# A minibinder against a Stenotrophomonas BLUF domain protein

The surface in question spanned several beta strands, a long loop and a helical stretch of a BLUF domain-containing protein from an unclassified Stenotrophomonas. Facing it was a helical minibinder of 77 residues. Every structure and outcome here was predicted by a model, and none was tested at the bench.

The target sequence: MTVRAVCYISQAVAGLARARVRQIGRGSTDFNRGVNVTGVLLLDVARFLQYFEGPHDGVEAVLERILAAEDHSDVEVLANGSVPRRYFPQWSMRIIPTSASALQHAATTDWSASAADSVQRLAALSPLHRGERGA

The starting binder: NKKKKSEEEEEELRKELKELLEELQKKFPEIFKDVVKAAGLSVEDFEKNGKKFTKAQLRYYILLAKIWLIILQALFN

Structure prediction before any mutation:
Amino acid sequence: MTVRAVCYISQAVAGLARARVRQIGRGSTDFNRGVNVTGVLLLDVARFLQYFEGPHDGVEAVLERILAAEDHSDVEVLANGSVPRRYFPQWSMRIIPTSASALQHAATTDWSASAADSVQRLAALSPLHRGERGA
Amino acid sequence: NKKKKSEEEEEELRKELKELLEELQKKFPEIFKDVVKAAGLSVEDFEKNGKKFTKAQLRYYILLAKIWLIILQALFN
């Protein structure tokens, strides 16, 4: 079985309540379990950074759900590809609050010129997001 | 030239990954041993097998190491 992994960063809507974050966590845990996807969601005061992994079809379904969600915008894919194994098999989605500096440090991993390949795959699945007209 | 730049990039990625794994091992030695080793991200596993990693694999392992640092700091700080 091939394991696919995706990592993205996004902007959470302003004023997102803690109760809403918990609701997102419960909903995502249930959905991801149903499609055999595992991973973690890191968040600071303003942003989500999520890493998730699983079978190709499951990861595509989770990614489609993420891109349609209204709790965030400006989704930027940081990593997308095959991995040799699951790295967080114990959690359907674990939510980890973190600092802005730690989240930014993870987000600035250099993904090289092959970021265009990740965007190309994402564009085949994505509805348009808030930055769709380019700036 | 392009081949030389690609080799420099790969070496930078290997250095970054090694430094992240050393930080994990230093800060969380018992957790690192049990949790991260099972994922194949120990310094020993990297030194033994890291030359086999492609640049794409190095980037994924760097991201995973950063995520593990965040998780462990959140759970134990």
């Amino acid at each position: 079985m091939t394991v696919r992994a995706v990592c993205y960063i996004s902007q959470a809507v302003a004023g997102l309540a803690r109760a809403r974050v918990r609701q997102i966590g419960r909903g995502s845990t249930d959905f991801n379990r149903g499609v055999n996807v595992t991973g973690v969601l890191l968040l600071d005061v303003a942003r989500f950074l999520q890493y998730f992994e699983g079978p190709h079809d499951g990861v595509e379904a989770v990614l489609e759900r993420i891109l349609a969600a209204e709790d965030h915008s400006d989704v930027e894919v940081l990593a997308n590809g095959s991995v040799p194994r699951r790295y967080f098999p114990q959690w359907s989605m674990r939510i980890i609050p973190t600092s802005a500096s730690a989240l930014q440090h993870a987000a600035t991993t250099d993904w090289s010129a092959s970021a265009a390949d990740s965007v190309q795959r994402l564009a085949a699945l994505s509805p348009l997001h808030r930055g769709e007209r380019g700036a | 030239n392009k081949k030389k730049k690609s080799e420099e990039e790969e070496e930078e990625l290997r250095k970054e990954l090694k430094e992240l794994l050393e930080e994990l091992q230093k800060k969380f030695p018992e957790i690192f041993k049990d949790v991260v080793k099972a994922a194949g991200l120990s310094v020993e596993d990297f030194e033994k097998n890291g030359k086999k990693f492609t640049k794409a694999q190095l980037r994924y392992y760097i991201l995973l190491a950063k995520i593990w640092l965040i998780i462990l700091q959140a759970l134990f700080n």

All substitutions were in the binder, and each variant was built on the running best and compared with it.

## Variant 1: p.Tyr60Phe

We began by removing the hydroxyl from Tyr60, in the binder's fourth helix. The starting design could not be placed reliably, so Tyr60 had no known partners.

With p.Tyr60Phe, predicted binding came out stronger, giving us a new running best. Phe60 lay against the target's Tyr51, Val83 and Tyr87, a largely nonpolar patch that probably suited a plain ring.

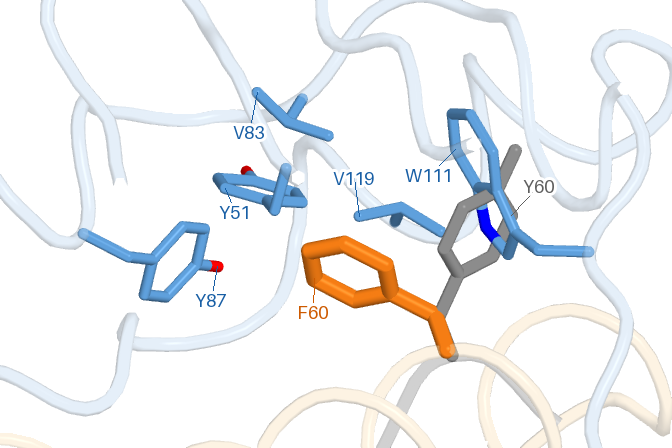
The p.Tyr60Phe site, with the old side chain gray, the new one orange, and target residues including Tyr51, Val83 and Tyr87 blue. Here and below, any dashes link polar atoms that lie close in one sampled model; the text follows the consensus of the predictions, so the two can differ.

## Variant 2: p.Arg59Ile

Next door, Arg59 rested on the target's Trp111.

With p.Arg59Ile, the binder was predicted to grip far worse, and we kept variant 1. No dependable pose remained. Arginine's long side chain may have covered the indole ring in a way this binder still needed.

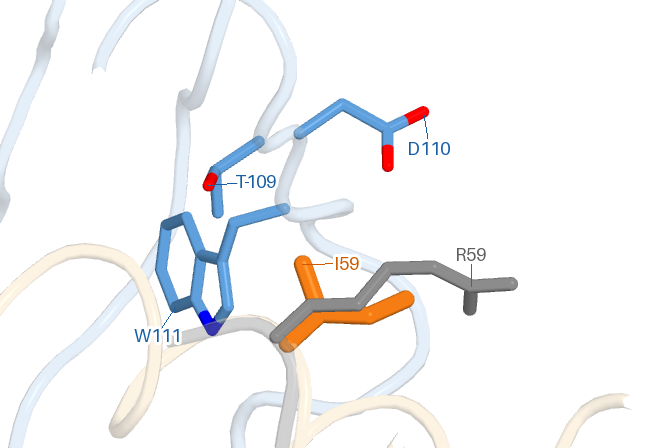
The p.Arg59Ile substitution beside target Thr109, Asp110 and Trp111.

## Variant 3: p.Leu64Ile + p.Lys66Arg + p.Trp68Arg + p.Leu75Asp

All four sat in helix 4. Leu64 touched the target's Tyr51, Tyr87 and Phe88, and Trp68 the latter two. Lys66 lay against target His105 and Ala106, hydrogen bonding to the His105 backbone and to Thr109. Leu75 only grazed target Arg94 and Ile96.

With these swapped in, we ended up with a far stronger predicted binder, and carried all four forward. Ile64 kept leucine's partners, as Arg66 kept lysine's except Thr109. Arg68 bonded to the target's Tyr87 backbone while leaning on Phe88, and Asp75 formed a salt bridge with Arg94. The binder shifted, bringing its Ala38 and Ala39 into backbone hydrogen bonds with target Arg85. The added polar pairings plausibly helped, though no single substitution could claim the gain.

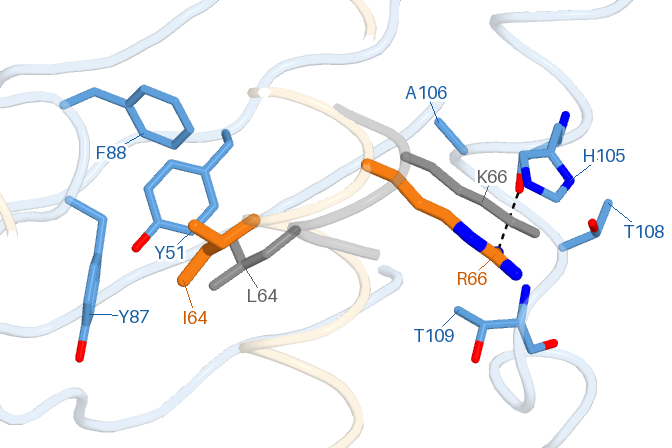
The p.Leu64Ile + p.Lys66Arg substitutions among target Tyr51, Tyr87, Phe88, His105 and Ala106.

## Variant 4: p.Arg59Ile

In the new running best, Arg59 still leaned on the target's Trp111.

We could think of p.Arg59Ile here as a large downgrade to predicted binding, and it was dropped. Ile59 merely brushed target Leu78 and Ala79, and the binder moved, losing its backbone bonds to Arg85. Arginine may have been steadying the whole pose.

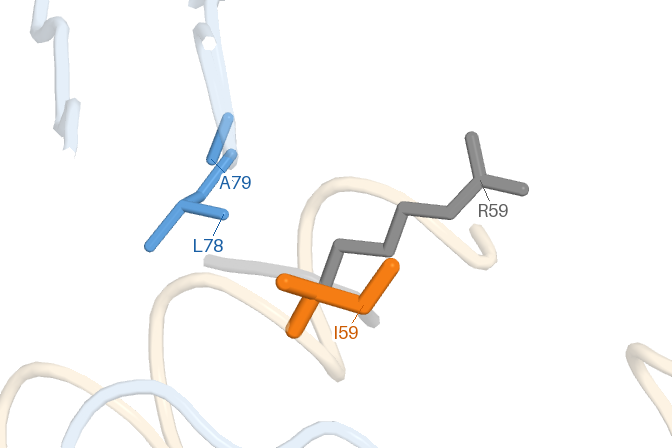
The p.Arg59Ile substitution near target Leu78 and Ala79.

## Variant 5: p.Glu9Arg + p.Ala38Glu + p.Phe53Tyr

Glu9 in helix 1 and Phe53 in a loop had no lasting target partners. Ala38, in helix 2, bonded through its backbone to the target's Arg85.

From what the model said, this trio likely enhanced binding, and it became the running best. Arg9 hydrogen bonded to the backbone of target Asp110, Glu38 kept the Arg85 bond, and Tyr53 stayed out of contact. Elsewhere, binder Tyr61 gained a hydrogen bond to target Tyr87, and Arg66 one to the Ala106 backbone, while Ala39 lost its bond to Arg85. A positive charge near Asp110 and a negative one near Arg85 made electrostatic sense, but neither was tested alone.

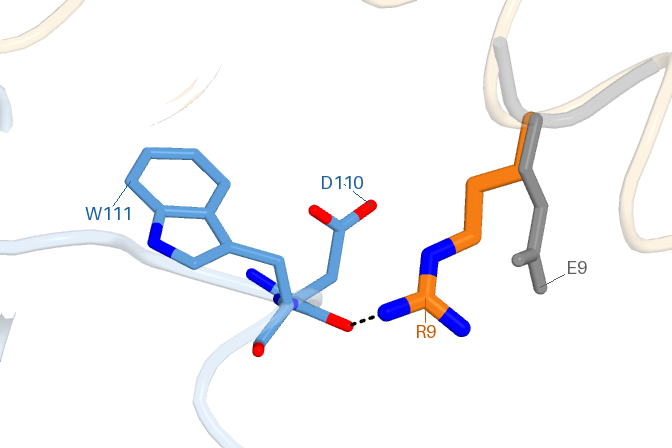
The p.Glu9Arg substitution beside target Asp110 and Trp111.

## Variant 6: p.Arg59Ile

By now Arg59 both touched the target's Trp111 and hydrogen bonded to its Ser114.

For p.Arg59Ile, the model expected binding to hold, so the running best stayed. Ile59 gave up the Ser114 bond but, this time, packed on Trp111. Perhaps covering that ring mattered more than the charge, and the newer contacts held the binder where a shorter side chain could do it.

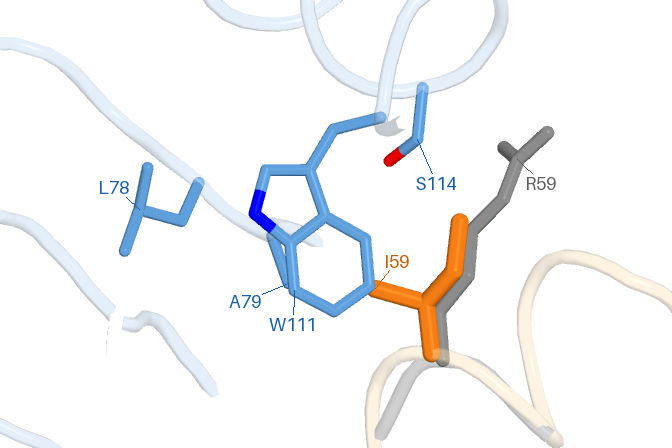
The p.Arg59Ile substitution with target Leu78, Ala79, Trp111 and Ser114.

## Variant 7: p.Arg9Glu + p.Glu38Ala + p.Arg66Tyr + p.Asp75Leu

Arg9 bonded to the target's Asp110, Glu38 to its Arg85, and Asp75 to its Arg94. Arg66 reached the backbone of target His105, Ala106 and Thr108.

With these four, predicted binding came out far weaker than for the running best. The pose shifted and all those bonds vanished. Tyr66 packed on target His105, Ala106 and Leu125, and Leu75 on Ile96, but nonpolar contact apparently could not repay the combined loss. We set the variant aside.

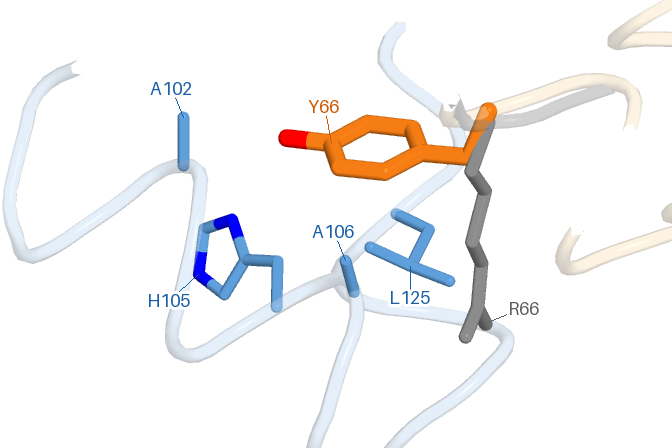
The p.Arg66Tyr substitution among target Ala102, His105, Ala106 and Leu125.

## Variant 8: p.Tyr61His

Tyr61, in helix 4, lay against the target's Tyr87 and hydrogen bonded to it.

With p.Tyr61His, the modelled binder gripped far worse and was discarded. Its position became uncertain. Histidine, shorter and more polar, probably could not supply both the packing and the reach of tyrosine.

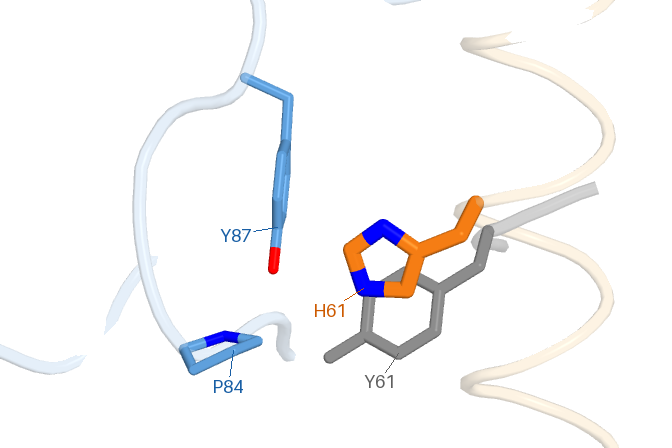
The p.Tyr61His substitution beside target Pro84 and Tyr87.

## Variant 9: p.Phe60Leu

Phe60 had by this point settled among the target's Ala5, Tyr51, Ala79, Asn80, Gly81 and Val83.

With leucine swapped in, the binder ended up far weaker in the prediction, so phenylalanine stayed. Leu60 touched only Ala5, Ala79 and Gly81. Being hydrophobic was seemingly not enough; this site favored a broad, flat ring that reached Tyr51 and Val83.

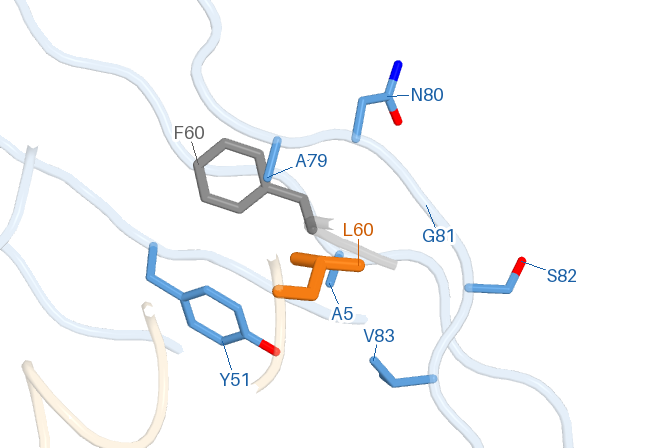
The p.Phe60Leu substitution amid target Ala5, Tyr51 and Ala79 through Val83.

## Variant 10: p.Arg9Glu + p.Glu38Ala + p.Arg66Tyr + p.Arg68Tyr

Arg9, Glu38 and Arg66 bonded to the target around Asp110, Arg85 and His105, respectively. Arg68 bonded to the target's Tyr87 backbone and rested on Phe88.

This set amounted to a large downgrade in predicted binding and was not kept. The model found no convincing placement. Removing three arginines that donated hydrogen bonds to the target's backbone was a plausible cause, though their shares could not be separated.

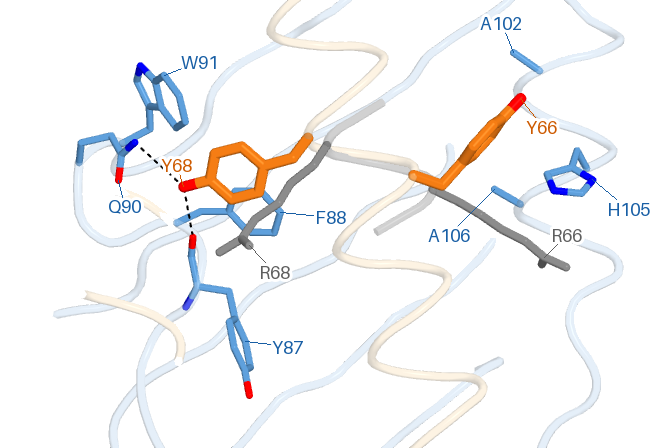
The p.Arg66Tyr + p.Arg68Tyr substitutions near target Tyr87, Phe88, His105 and Ala106.

## Variant 11: p.Arg9Glu + p.Gln25Glu + p.Ala39Pro

Arg9 held the target's Asp110 backbone, Gln25 in helix 1 had no regular partner, and Ala39 in helix 2 touched target Tyr87 and Pro89.

From what the model said, these likely diminished binding, and we left them behind. Neither new glutamate engaged the target. Pro39 met target Pro84 and Arg85 and made a backbone bond to Tyr87, but Glu38 lost its Arg85 bond and Tyr61 lost Tyr87. Proline, lacking an amide hydrogen, may have rearranged this corner, although losing Arg9 could also have contributed.

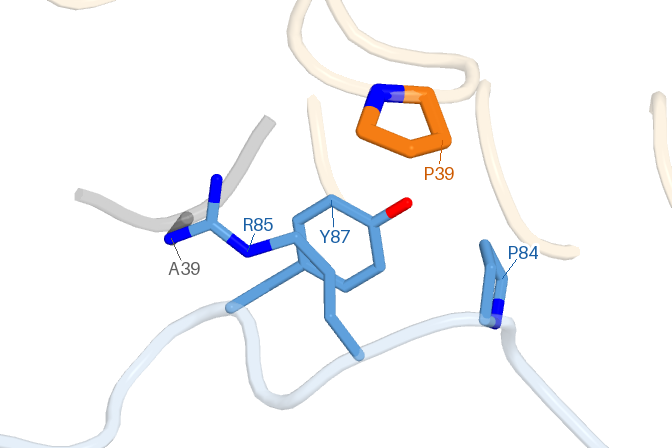
The p.Ala39Pro substitution beside target Pro84, Arg85 and Tyr87.

## Variant 12: p.Phe60Tyr + p.Tyr61Lys + p.Ile64Tyr

These were neighbors on helix 4. Phe60 sat by the target's Tyr51 and Val83, Tyr61 held Tyr87, and Ile64 touched Tyr51, Tyr87 and Phe88.

For this combination, the model expected binding to fall sharply, and the running best stood. No trustworthy pose emerged. Added bulk at 60 and 64, with a charge replacing the ring at 61, probably spoiled the fit against the target's aromatic cluster.

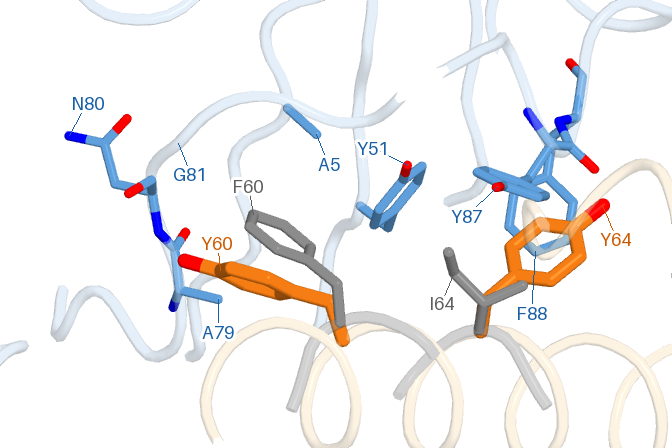
The p.Phe60Tyr + p.Ile64Tyr substitutions near target Ala5, Tyr51, Tyr87 and Phe88.

## Variant 13: p.Arg59Phe + p.Ile64Ala + p.Ala74Glu

Arg59 contacted the target's Trp111 and Ser114, Ile64 sat against its aromatic cluster, and Ala74, late in helix 4, skimmed its Ile96.

With these three, predicted binding came out far weaker, so none was retained. There was no reliable pose to inspect. Alanine at 64 might have left a cavity, but either companion substitution could have shared the blame.

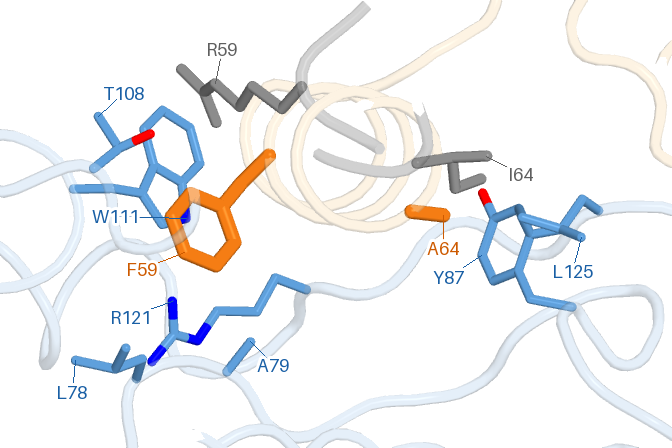
The p.Arg59Phe + p.Ile64Ala substitutions near target Leu78, Ala79, Tyr87 and Trp111.

## Variant 14: p.Arg9Thr + p.Glu16Lys + p.Phe60Tyr + p.Tyr61Phe

Arg9 bonded to the target's Asp110, while Glu16, also in helix 1, had no stable contact. Phe60 occupied its site by target Tyr51, and Tyr61 bonded to Tyr87.

So changed, the binder was predicted to grip far worse, and we passed it over. Thr9 and Lys16 found no steady partners. Tyr60 bonded to the backbone of target Ala5 and Gly81, while Phe61 touched Pro84 and Tyr87 without a hydrogen bond. Binder Leu13 and Arg59 both came off target Trp111, and Glu38 lost its Arg85 bond. The new hydrogen bonds apparently did not offset these losses.

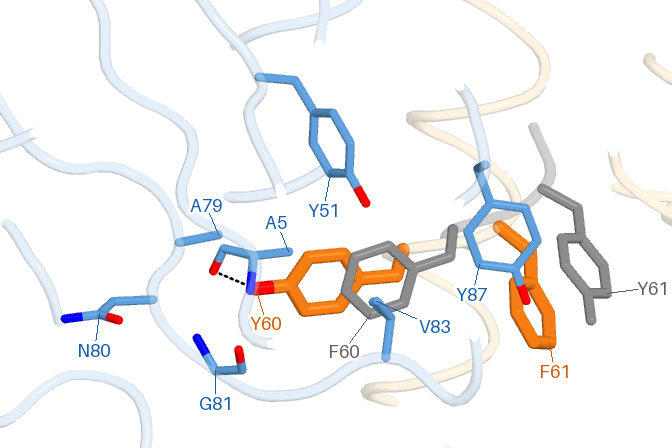
The p.Phe60Tyr + p.Tyr61Phe substitutions among target Ala5, Tyr51, Gly81, Val83 and Tyr87.

## Variant 15: p.Val35Ile

Val35, in helix 2, made no persistent contact with the target.

With isoleucine swapped in, we ended up with a far weaker predicted binder, and kept valine. Ile35 scarcely reached target Gln90, while binder Arg66 lost its bonds to the Ala106 and Thr108 backbone. The contacts did not explain how one extra carbon did so much.

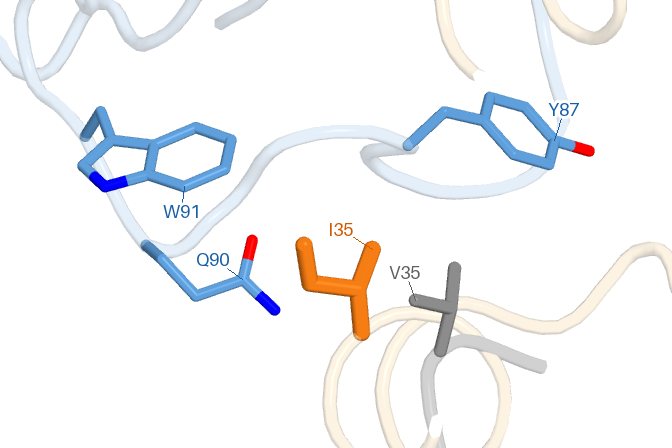
The p.Val35Ile substitution near target Tyr87, Gln90 and Trp91.

## Variant 16: p.Ile64Met

Ile64 nestled against the target's Tyr51, Tyr87 and Phe88.

We could count p.Ile64Met as a large downgrade to predicted binding, and it was not adopted. Met64 missed Phe88, the binder shifted, and its Phe60 left target Asn80 and Gly81. Isoleucine and leucine had each touched all three rings, so a compact, branched shape probably fitted better than a flexible chain.

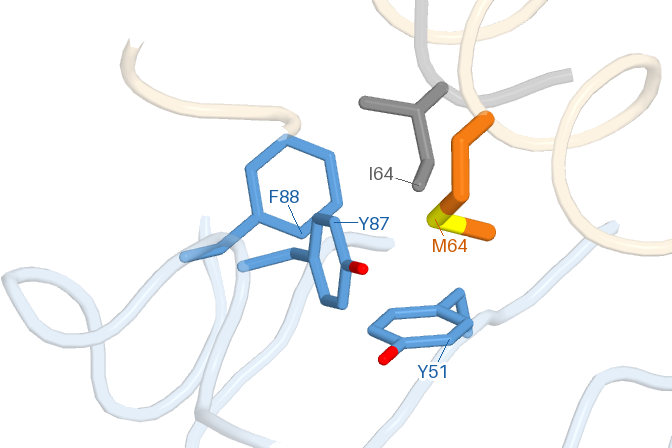
The p.Ile64Met substitution against target Tyr51, Tyr87 and Phe88.

## What the target wanted

The overall best was variant 5, with a confidently modelled interface and far stronger predicted binding than the start. It carried p.Glu9Arg + p.Ala38Glu + p.Phe53Tyr + p.Tyr60Phe + p.Leu64Ile + p.Lys66Arg + p.Trp68Arg + p.Leu75Asp.

Its sequence: NKKKKSEEREEELRKELKELLEELQKKFPEIFKDVVKEAGLSVEDFEKNGKKYTKAQLRFYILIARIRLIILQADFN

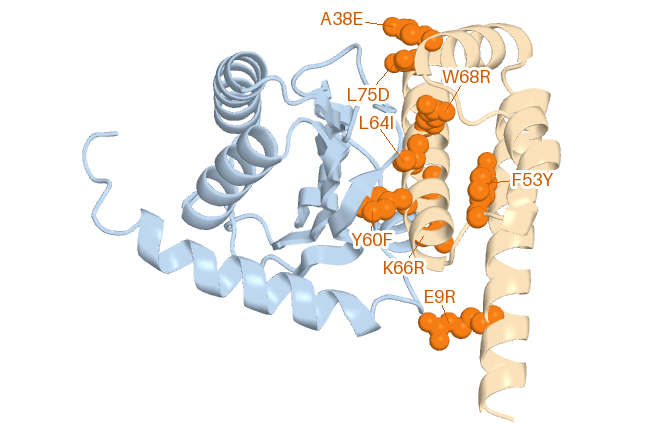
The final complex, with the target pale blue, the binder pale orange, and side chains that differ from the start as orange spheres.

The predictions favored a hydrophobic face on helix 4, laid across the target's Tyr51, Tyr87 and Phe88. Single substitutions supported a plain aromatic ring at binder position 60, tyrosine at 61 and a branched aliphatic side chain at 64. Binder Leu63, Ile67, Ile70 and Ile71 extended that face but were never varied. Position 59 seemed to need contact with target Trp111, which arginine supplied more dependably than isoleucine.

Around this core, the predictions favored arginines at 9, 66 and 68 bonding to the target's backbone, aspartate at 75 opposite target Arg94, and a backbone bond from position 38 to target Arg85, although these were only changed in groups. They argued against leucine or tyrosine at 60, histidine at 61, methionine at 64, isoleucine at 35, and stripping away several of the polar contacts at once.